# Mutations in a minibinder against a Spirochaetota flavodoxin-like protein

The target is a flavodoxin-like domain-containing protein from a Spirochaetota bacterium, and the sequence used may be a single domain of it. The binder is a 94-residue minibinder.

Target sequence: MSNVLIVYHTFTGKTEKMAKSVAEGVRSVQGAEVTLKKAAETDPEEFVQADAVAFGAPNTFGGMAGVLQEFFERAWAVHEKTSGKPAVAFTCEMPDETGALKEIEKFFSFYGLQAASEGIAAPGDAGEKELAECKKLGQRLGEASKK

Starting binder: SNLTDDEQLALFKRQAEESKGDAEKQSALFFRIYVALHDAKDADIIRQVAENSKNFDKAHRDYKKTGDPKNLEIMTEILEQMIALLKRMQELNQ

Co-folded model of the target and the binder:
């Protein structure tokens, strides 16, 4: 049984809606379990214990929201124990061209994470299309977690 | 969020002072400076960042294992060296 951790920050509920769709995708994979945790409430040891991780945050003017960045800063204390985990990212509020998704994905290299799929950026509030893409993202992450 | 080079250095120096005695704050600060140095192109800076990261990780592990405050002093010294490398990188980019 693999364990997928979804670490996210949400200000207005938009990122949380995406996180729930990613979780649905993970749950559809036999042998994968999922835990959703807000970044501010996540202990870095939970990152160490997970088989795969997803990171989600609102796009804040081309950057990841500071609460998610603060999680990564706390997680540096355990960065030697995170290598090799499959990971994905998702953002909302602004288009992908502003760079927040790429910033989260850049942090994968600092923790030795392996991108399991291209991330999802909703340019505003995620509609049905973006939520379906989030479910597929979760399916890919759930499959990757079983290795 | 768009700090000048001097403002960034001043911020990191203040954070280094504030983090003394607190291994978790020192570790978080190390990461912030490490990210700022990520784009360094100078081979000597890149080598020293890698060496400092290795030595910082060792001191942090040793502190977790023993509680010996000497390791917090080592971590403080390494943070100061990282800030100096950032200053040098900023000067080379001018």

The site comprises the target's helical residues F72, E73, W76, A77, K106, F107, F110 and Y111, plus loop residues H79 and E80. The binder meets it with its second and third helices. All structures and binding effects here are computed, not measured. Each mutant is built on and compared with the baseline, the best design so far.

## A28H and R61N

This mutant ranks far worse. In the binder's second helix, A28 lies against target E73, and histidine also reaches R74. In the third, R61's salt bridge to target E80 becomes a hydrogen bond from asparagine. Binder S27 and K64 both lose their hydrogen bonds to the target's A77 backbone. Added bulk, lost charge or both could be responsible.

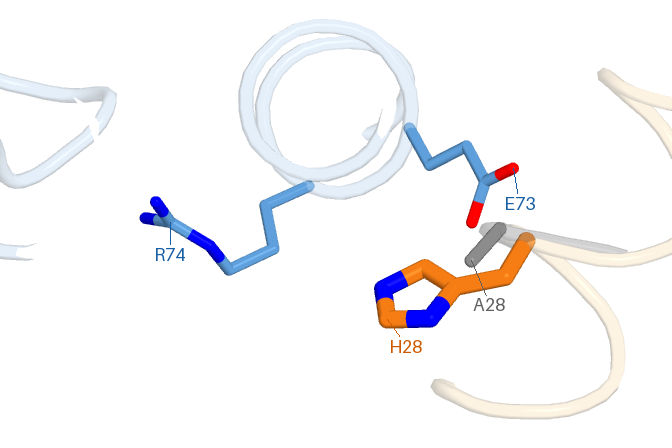
A28H beside target E73 and R74, with the old side chain gray, the new one orange and target residues blue. The close-ups each come from a single predicted structure, whose polar contacts are dashed; some don't hold up in repeat predictions, and the text doesn't count them.

## F31Y

Predicted affinity decreases sharply. Binder F31, in the second helix, nestles among target F72, E73, W76, F107, F110 and Y111. With tyrosine, the model cannot place the binder reliably. This largely aromatic pocket probably lacks room or a polar partner for the added hydroxyl.

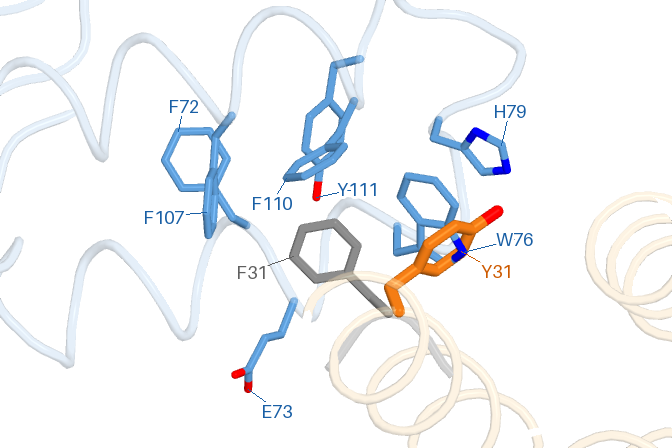
F31Y laid onto the baseline pose, among target F72, W76, F107, F110 and Y111.

## F31L and V35I

The predicted effect is negative. Binder L31 keeps only target E73 and W76 from the phenylalanine's contacts. A turn along the helix, V35 touches target F110, and isoleucine adds F107. The S27 and K64 hydrogen bonds also disappear. An underfilled pocket is a plausible cause, though the mutations are not separated.

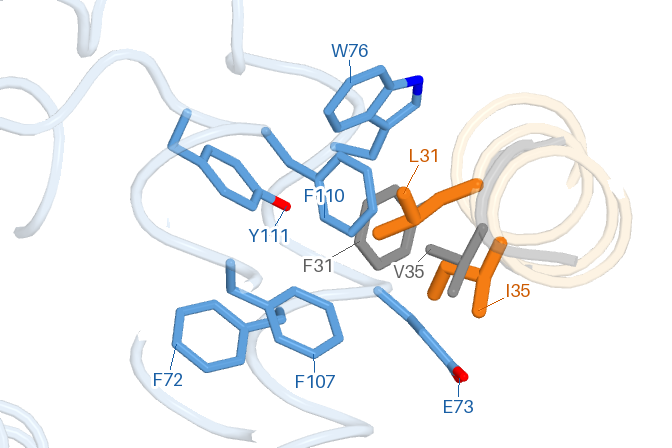
F31L and V35I with target E73, W76, F107 and F110.

## S27V and R32I

The model finds this mutant much less likely to bind and gives it no dependable placement. Both mutations remove polar links from the binder's second helix. Valine cannot make S27's hydrogen bond to the target's A77 backbone, and isoleucine cannot make R32's salt bridge to target E73. Either loss could matter.

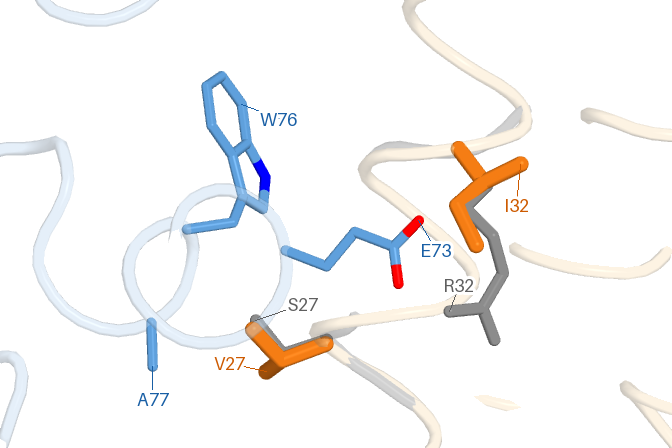
S27V and R32I laid onto the baseline pose, near target E73, W76 and A77.

## F31N and D57T

Together these are predicted to be very harmful, and the binding mode becomes uncertain. Asparagine puts a small polar group where binder F31 fills the aromatic pocket. In the third helix, threonine replaces D57, which hydrogen-bonds to target H79 but sits near the like-charged E80. The F31Y result makes position 31 a suspect, while the effect of D57T alone is unknown.

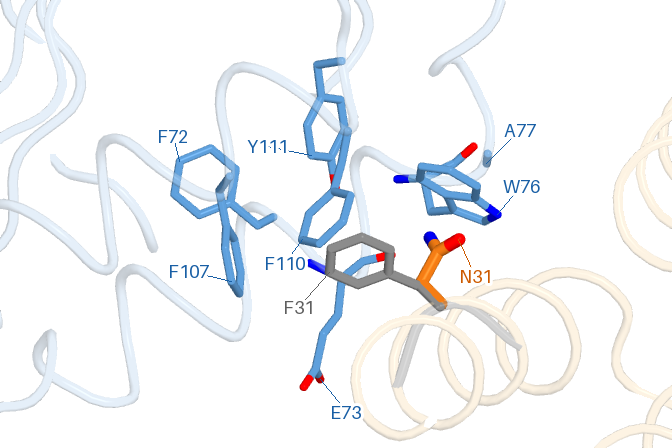
F31N laid onto the baseline pose, among target F72, W76, F107, F110 and Y111.

## H38P

The mutant ranks far worse. Binder H38, late in the second helix, rests against target K106 and F110, whereas proline holds no lasting contact. Proline also lacks a backbone NH, so it may distort the helix.

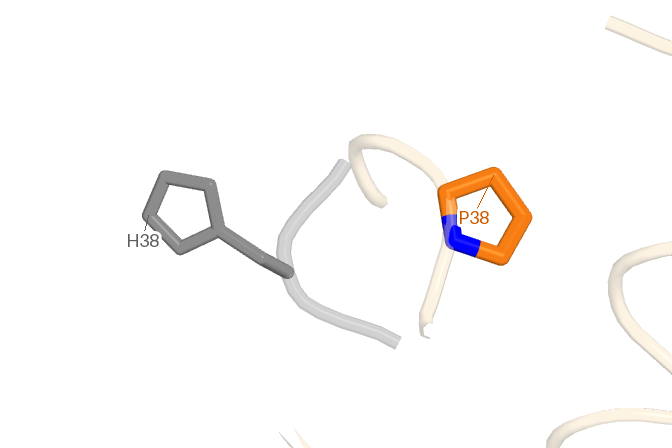
H38P with the old binder laid onto the new pose, and no target residue near enough to draw.

## H38E

This mutation is predicted to be harmless, with the ranking about level. Glutamate keeps histidine's contacts with target K106 and F110 and adds a salt bridge to K106, while binder K64 loses its hydrogen bond. These changes may offset each other, or the new charge pair may be worth little. The baseline keeps H38.

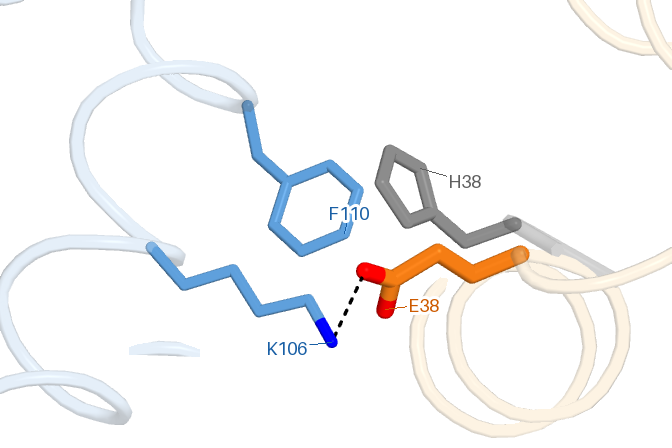
H38E beside target K106 and F110.

## H38F

Predicted affinity decreases. Phenylalanine touches the same target residues as histidine, K106 and F110, so the contacts do not explain the drop. Since glutamate is tolerated, a polar side chain may be a better neighbour for the lysine.

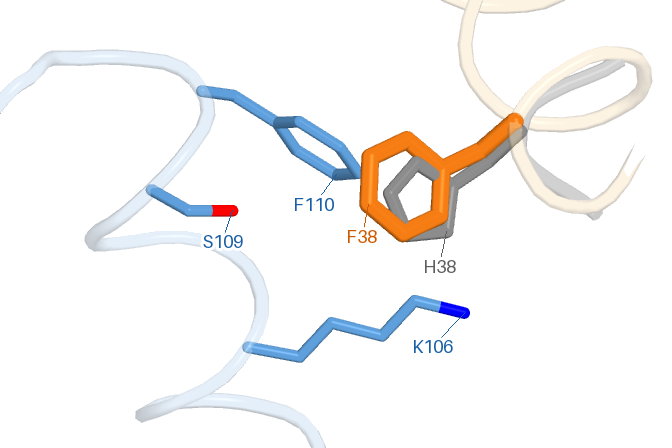
H38F near target K106, S109 and F110.

## F30M

The predicted effect is negative. Binder F30, in the second helix, leans on target W76, and so does methionine. A flat, rigid ring probably fits the tryptophan better than a flexible chain does.

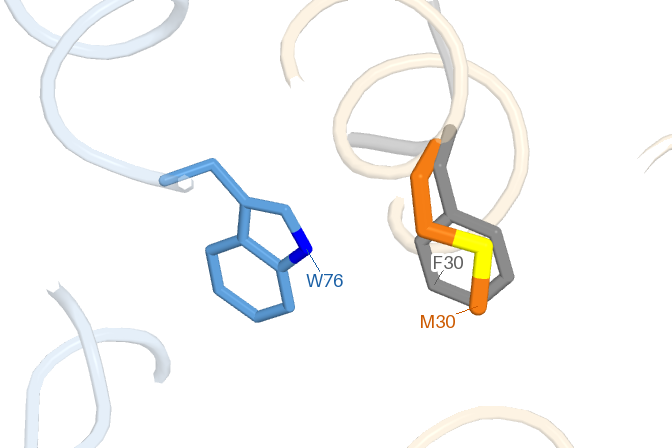
F30M against target W76.

## R47K and H60F

This mutant is more likely to bind, by the model, and becomes the baseline with both mutations. Both lie in the binder's third helix. Position 47 makes no persistent target contact as arginine or lysine. At 60, phenylalanine replaces histidine against target A77, and K64's hydrogen bond is lost. A nonpolar ring may suit alanine's methyl group better, but neither mutation is tested alone.

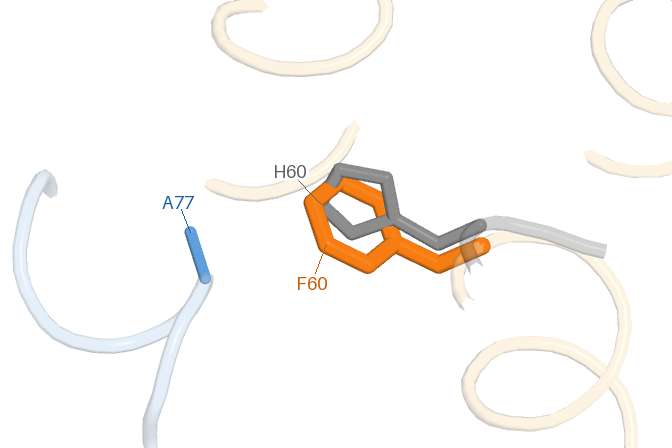
H60F against target A77.

## R61Q

Predicted affinity falls. Binder R61 lies along target E80 and forms a salt bridge with it, while neutral glutamine only grazes A77. Binder S27 loses its hydrogen bond too. The charge pair probably helps hold the binder in position, which also fits the earlier mutant containing R61N.

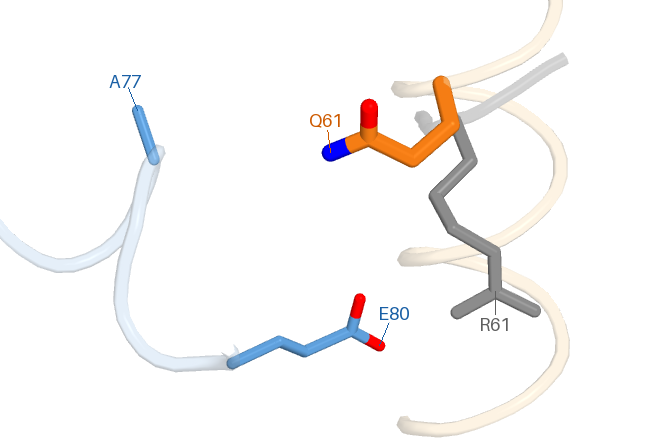
R61Q near target A77 and E80.

## K41E

The ranking is essentially unchanged, and the baseline keeps K41. This binder loop position makes no sustained target contact with either side chain, which probably explains why reversing its charge matters so little.

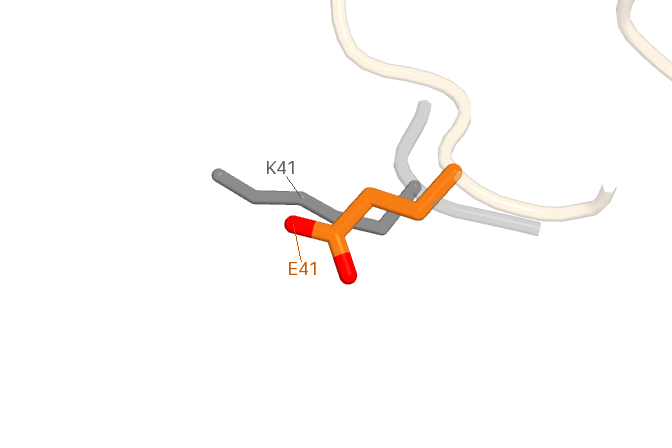
K41E, with no target residue near enough to draw.

## S53D and F60K

The predicted effect is strongly negative, and the model settles on no reliable complex. In the binder's third helix, S53 only brushes target W76, while F60 covers A77. Aspartate brings negative charge near the tryptophan, and lysine replaces a nonpolar contact with a charged chain. Either could be unfavorable.

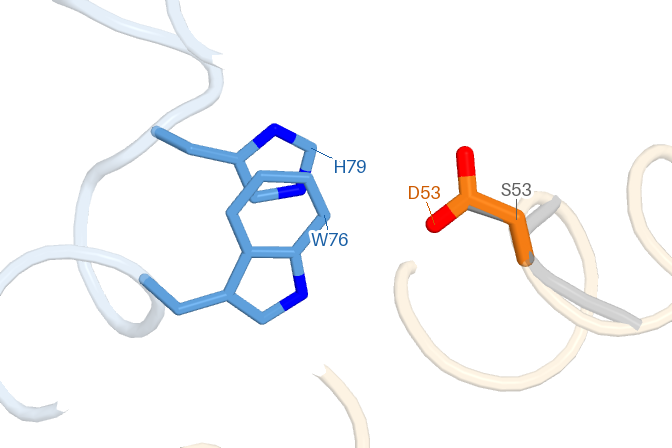
S53D laid onto the baseline pose, near target W76 and H79.

## S27T

This mutant ranks far worse, and its placement on the target is uncertain. Threonine retains the hydroxyl that binder S27 uses to bond to the target's A77 backbone, but adds a methyl branch. The position may be too tight for branching, which would also fit the mutant containing S27V.

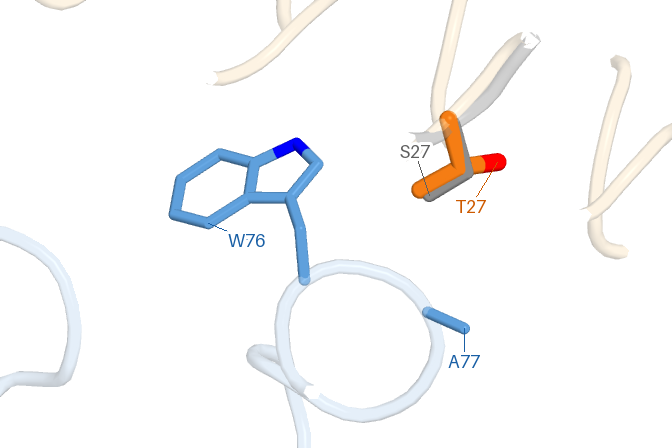
S27T laid onto the baseline pose, beside target W76 and A77.

## H38Y and R61I

Predicted affinity drops steeply. Binder Y38 still meets target K106 and F110, but I61 makes only glancing contact with E80 and cannot form a salt bridge. H38F and R61Q each rank worse alone, so both the larger ring and the lost charge may contribute.

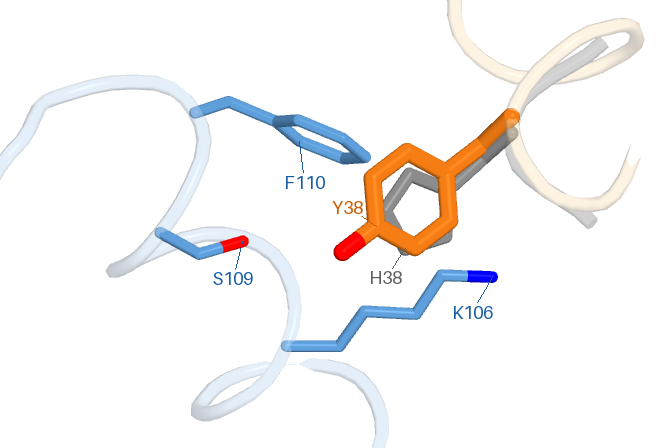
H38Y near target K106, S109 and F110.

## S53K

This mutation is predicted to be helpful and joins the baseline. Where serine hardly reaches target W76, lysine lies against it. Its long aliphatic stem probably covers more of the ring, and its positive charge may suit the aromatic face. That reading also fits the poor ranking of the mutant containing the short, negative D53.

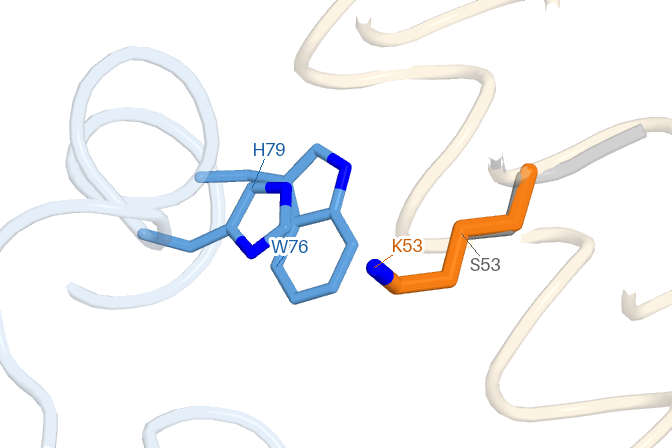
S53K near target W76 and H79.

## F31V

The mutant is far less likely to bind, by the model. Like leucine, valine touches target E73 and W76 but loses F72, F107, F110 and Y111. Hydrophobicity alone seems insufficient without the reach and shape of the phenyl ring.

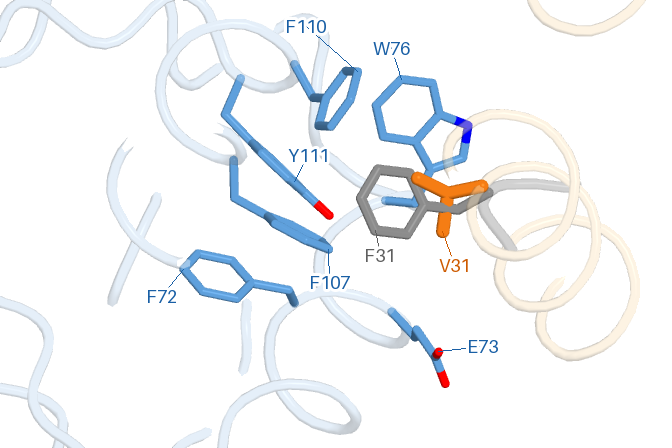
F31V with target F72, E73, W76, F107, F110 and Y111.

## F30M and F31Y

The pair ranks far worse and yields no trustworthy binding mode. It alters both the binder ring beside target W76 and the one in the aromatic pocket. Each mutation is predicted to be harmful alone in the starting design, and the improved baseline does not rescue the combination.

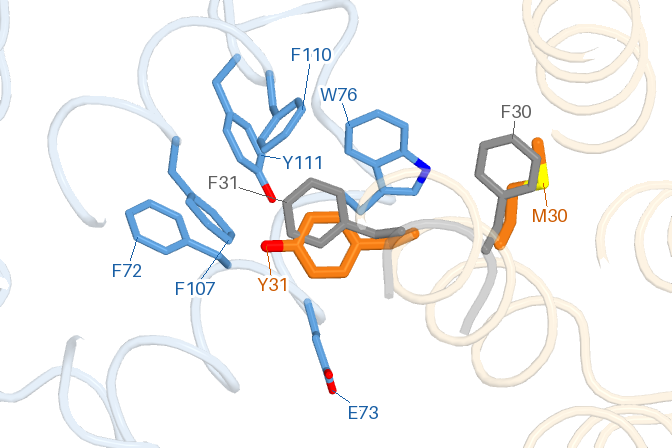
F30M and F31Y with target F72, W76, F107, F110 and Y111.

## The design with R47K, S53K and H60F

The best design carries these three mutations, all in the third helix. It ranks far better than the start, and its interface is predicted with confidence.

Final binder: SNLTDDEQLALFKRQAEESKGDAEKQSALFFRIYVALHDAKDADIIKQVAENKKNFDKAFRDYKKTGDPKNLEIMTEILEQMIALLKRMQELNQ

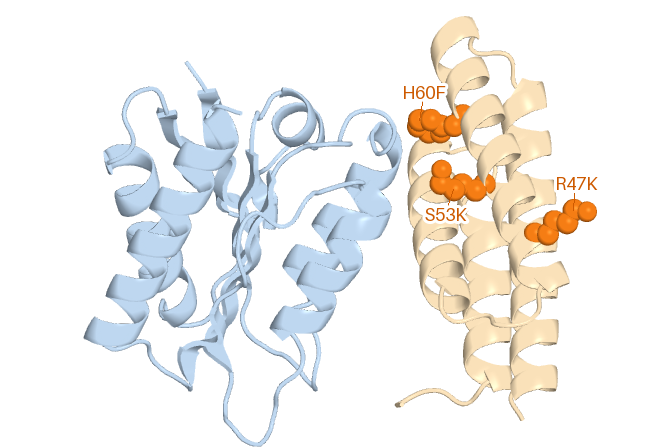
The final complex, with the target pale blue, the binder pale orange and side chains that differ from the start as orange spheres.

## What the target wants from a binder

The predictions favor phenylalanine at binder position 31, filling the pocket of target F72, E73, W76, F107, F110 and Y111. Every mutant with a smaller or more polar residue there ranks worse. Target W76 is best covered by F30 and a long, positive K53. Binder Y34 and V35 extend the hydrophobic contact over F110, and F60 lies against A77, though its benefit is seen only together with R47K.

Around this core, the model favors a small, unbranched S27 bonded to the target's A77 backbone and R61 paired with target E80. The best design also keeps A28 and R32 at target E73, and D57 at H79, but none of these is tested alone. Position 38, beside target K106, accepts histidine or glutamate.

The predictions argue against branching at 27, methionine at 30, proline or larger aromatic rings at 38, and neutral residues at 61. Mutants with aspartate at 53 plus lysine at 60 are also disfavored, on the evidence of one paired test.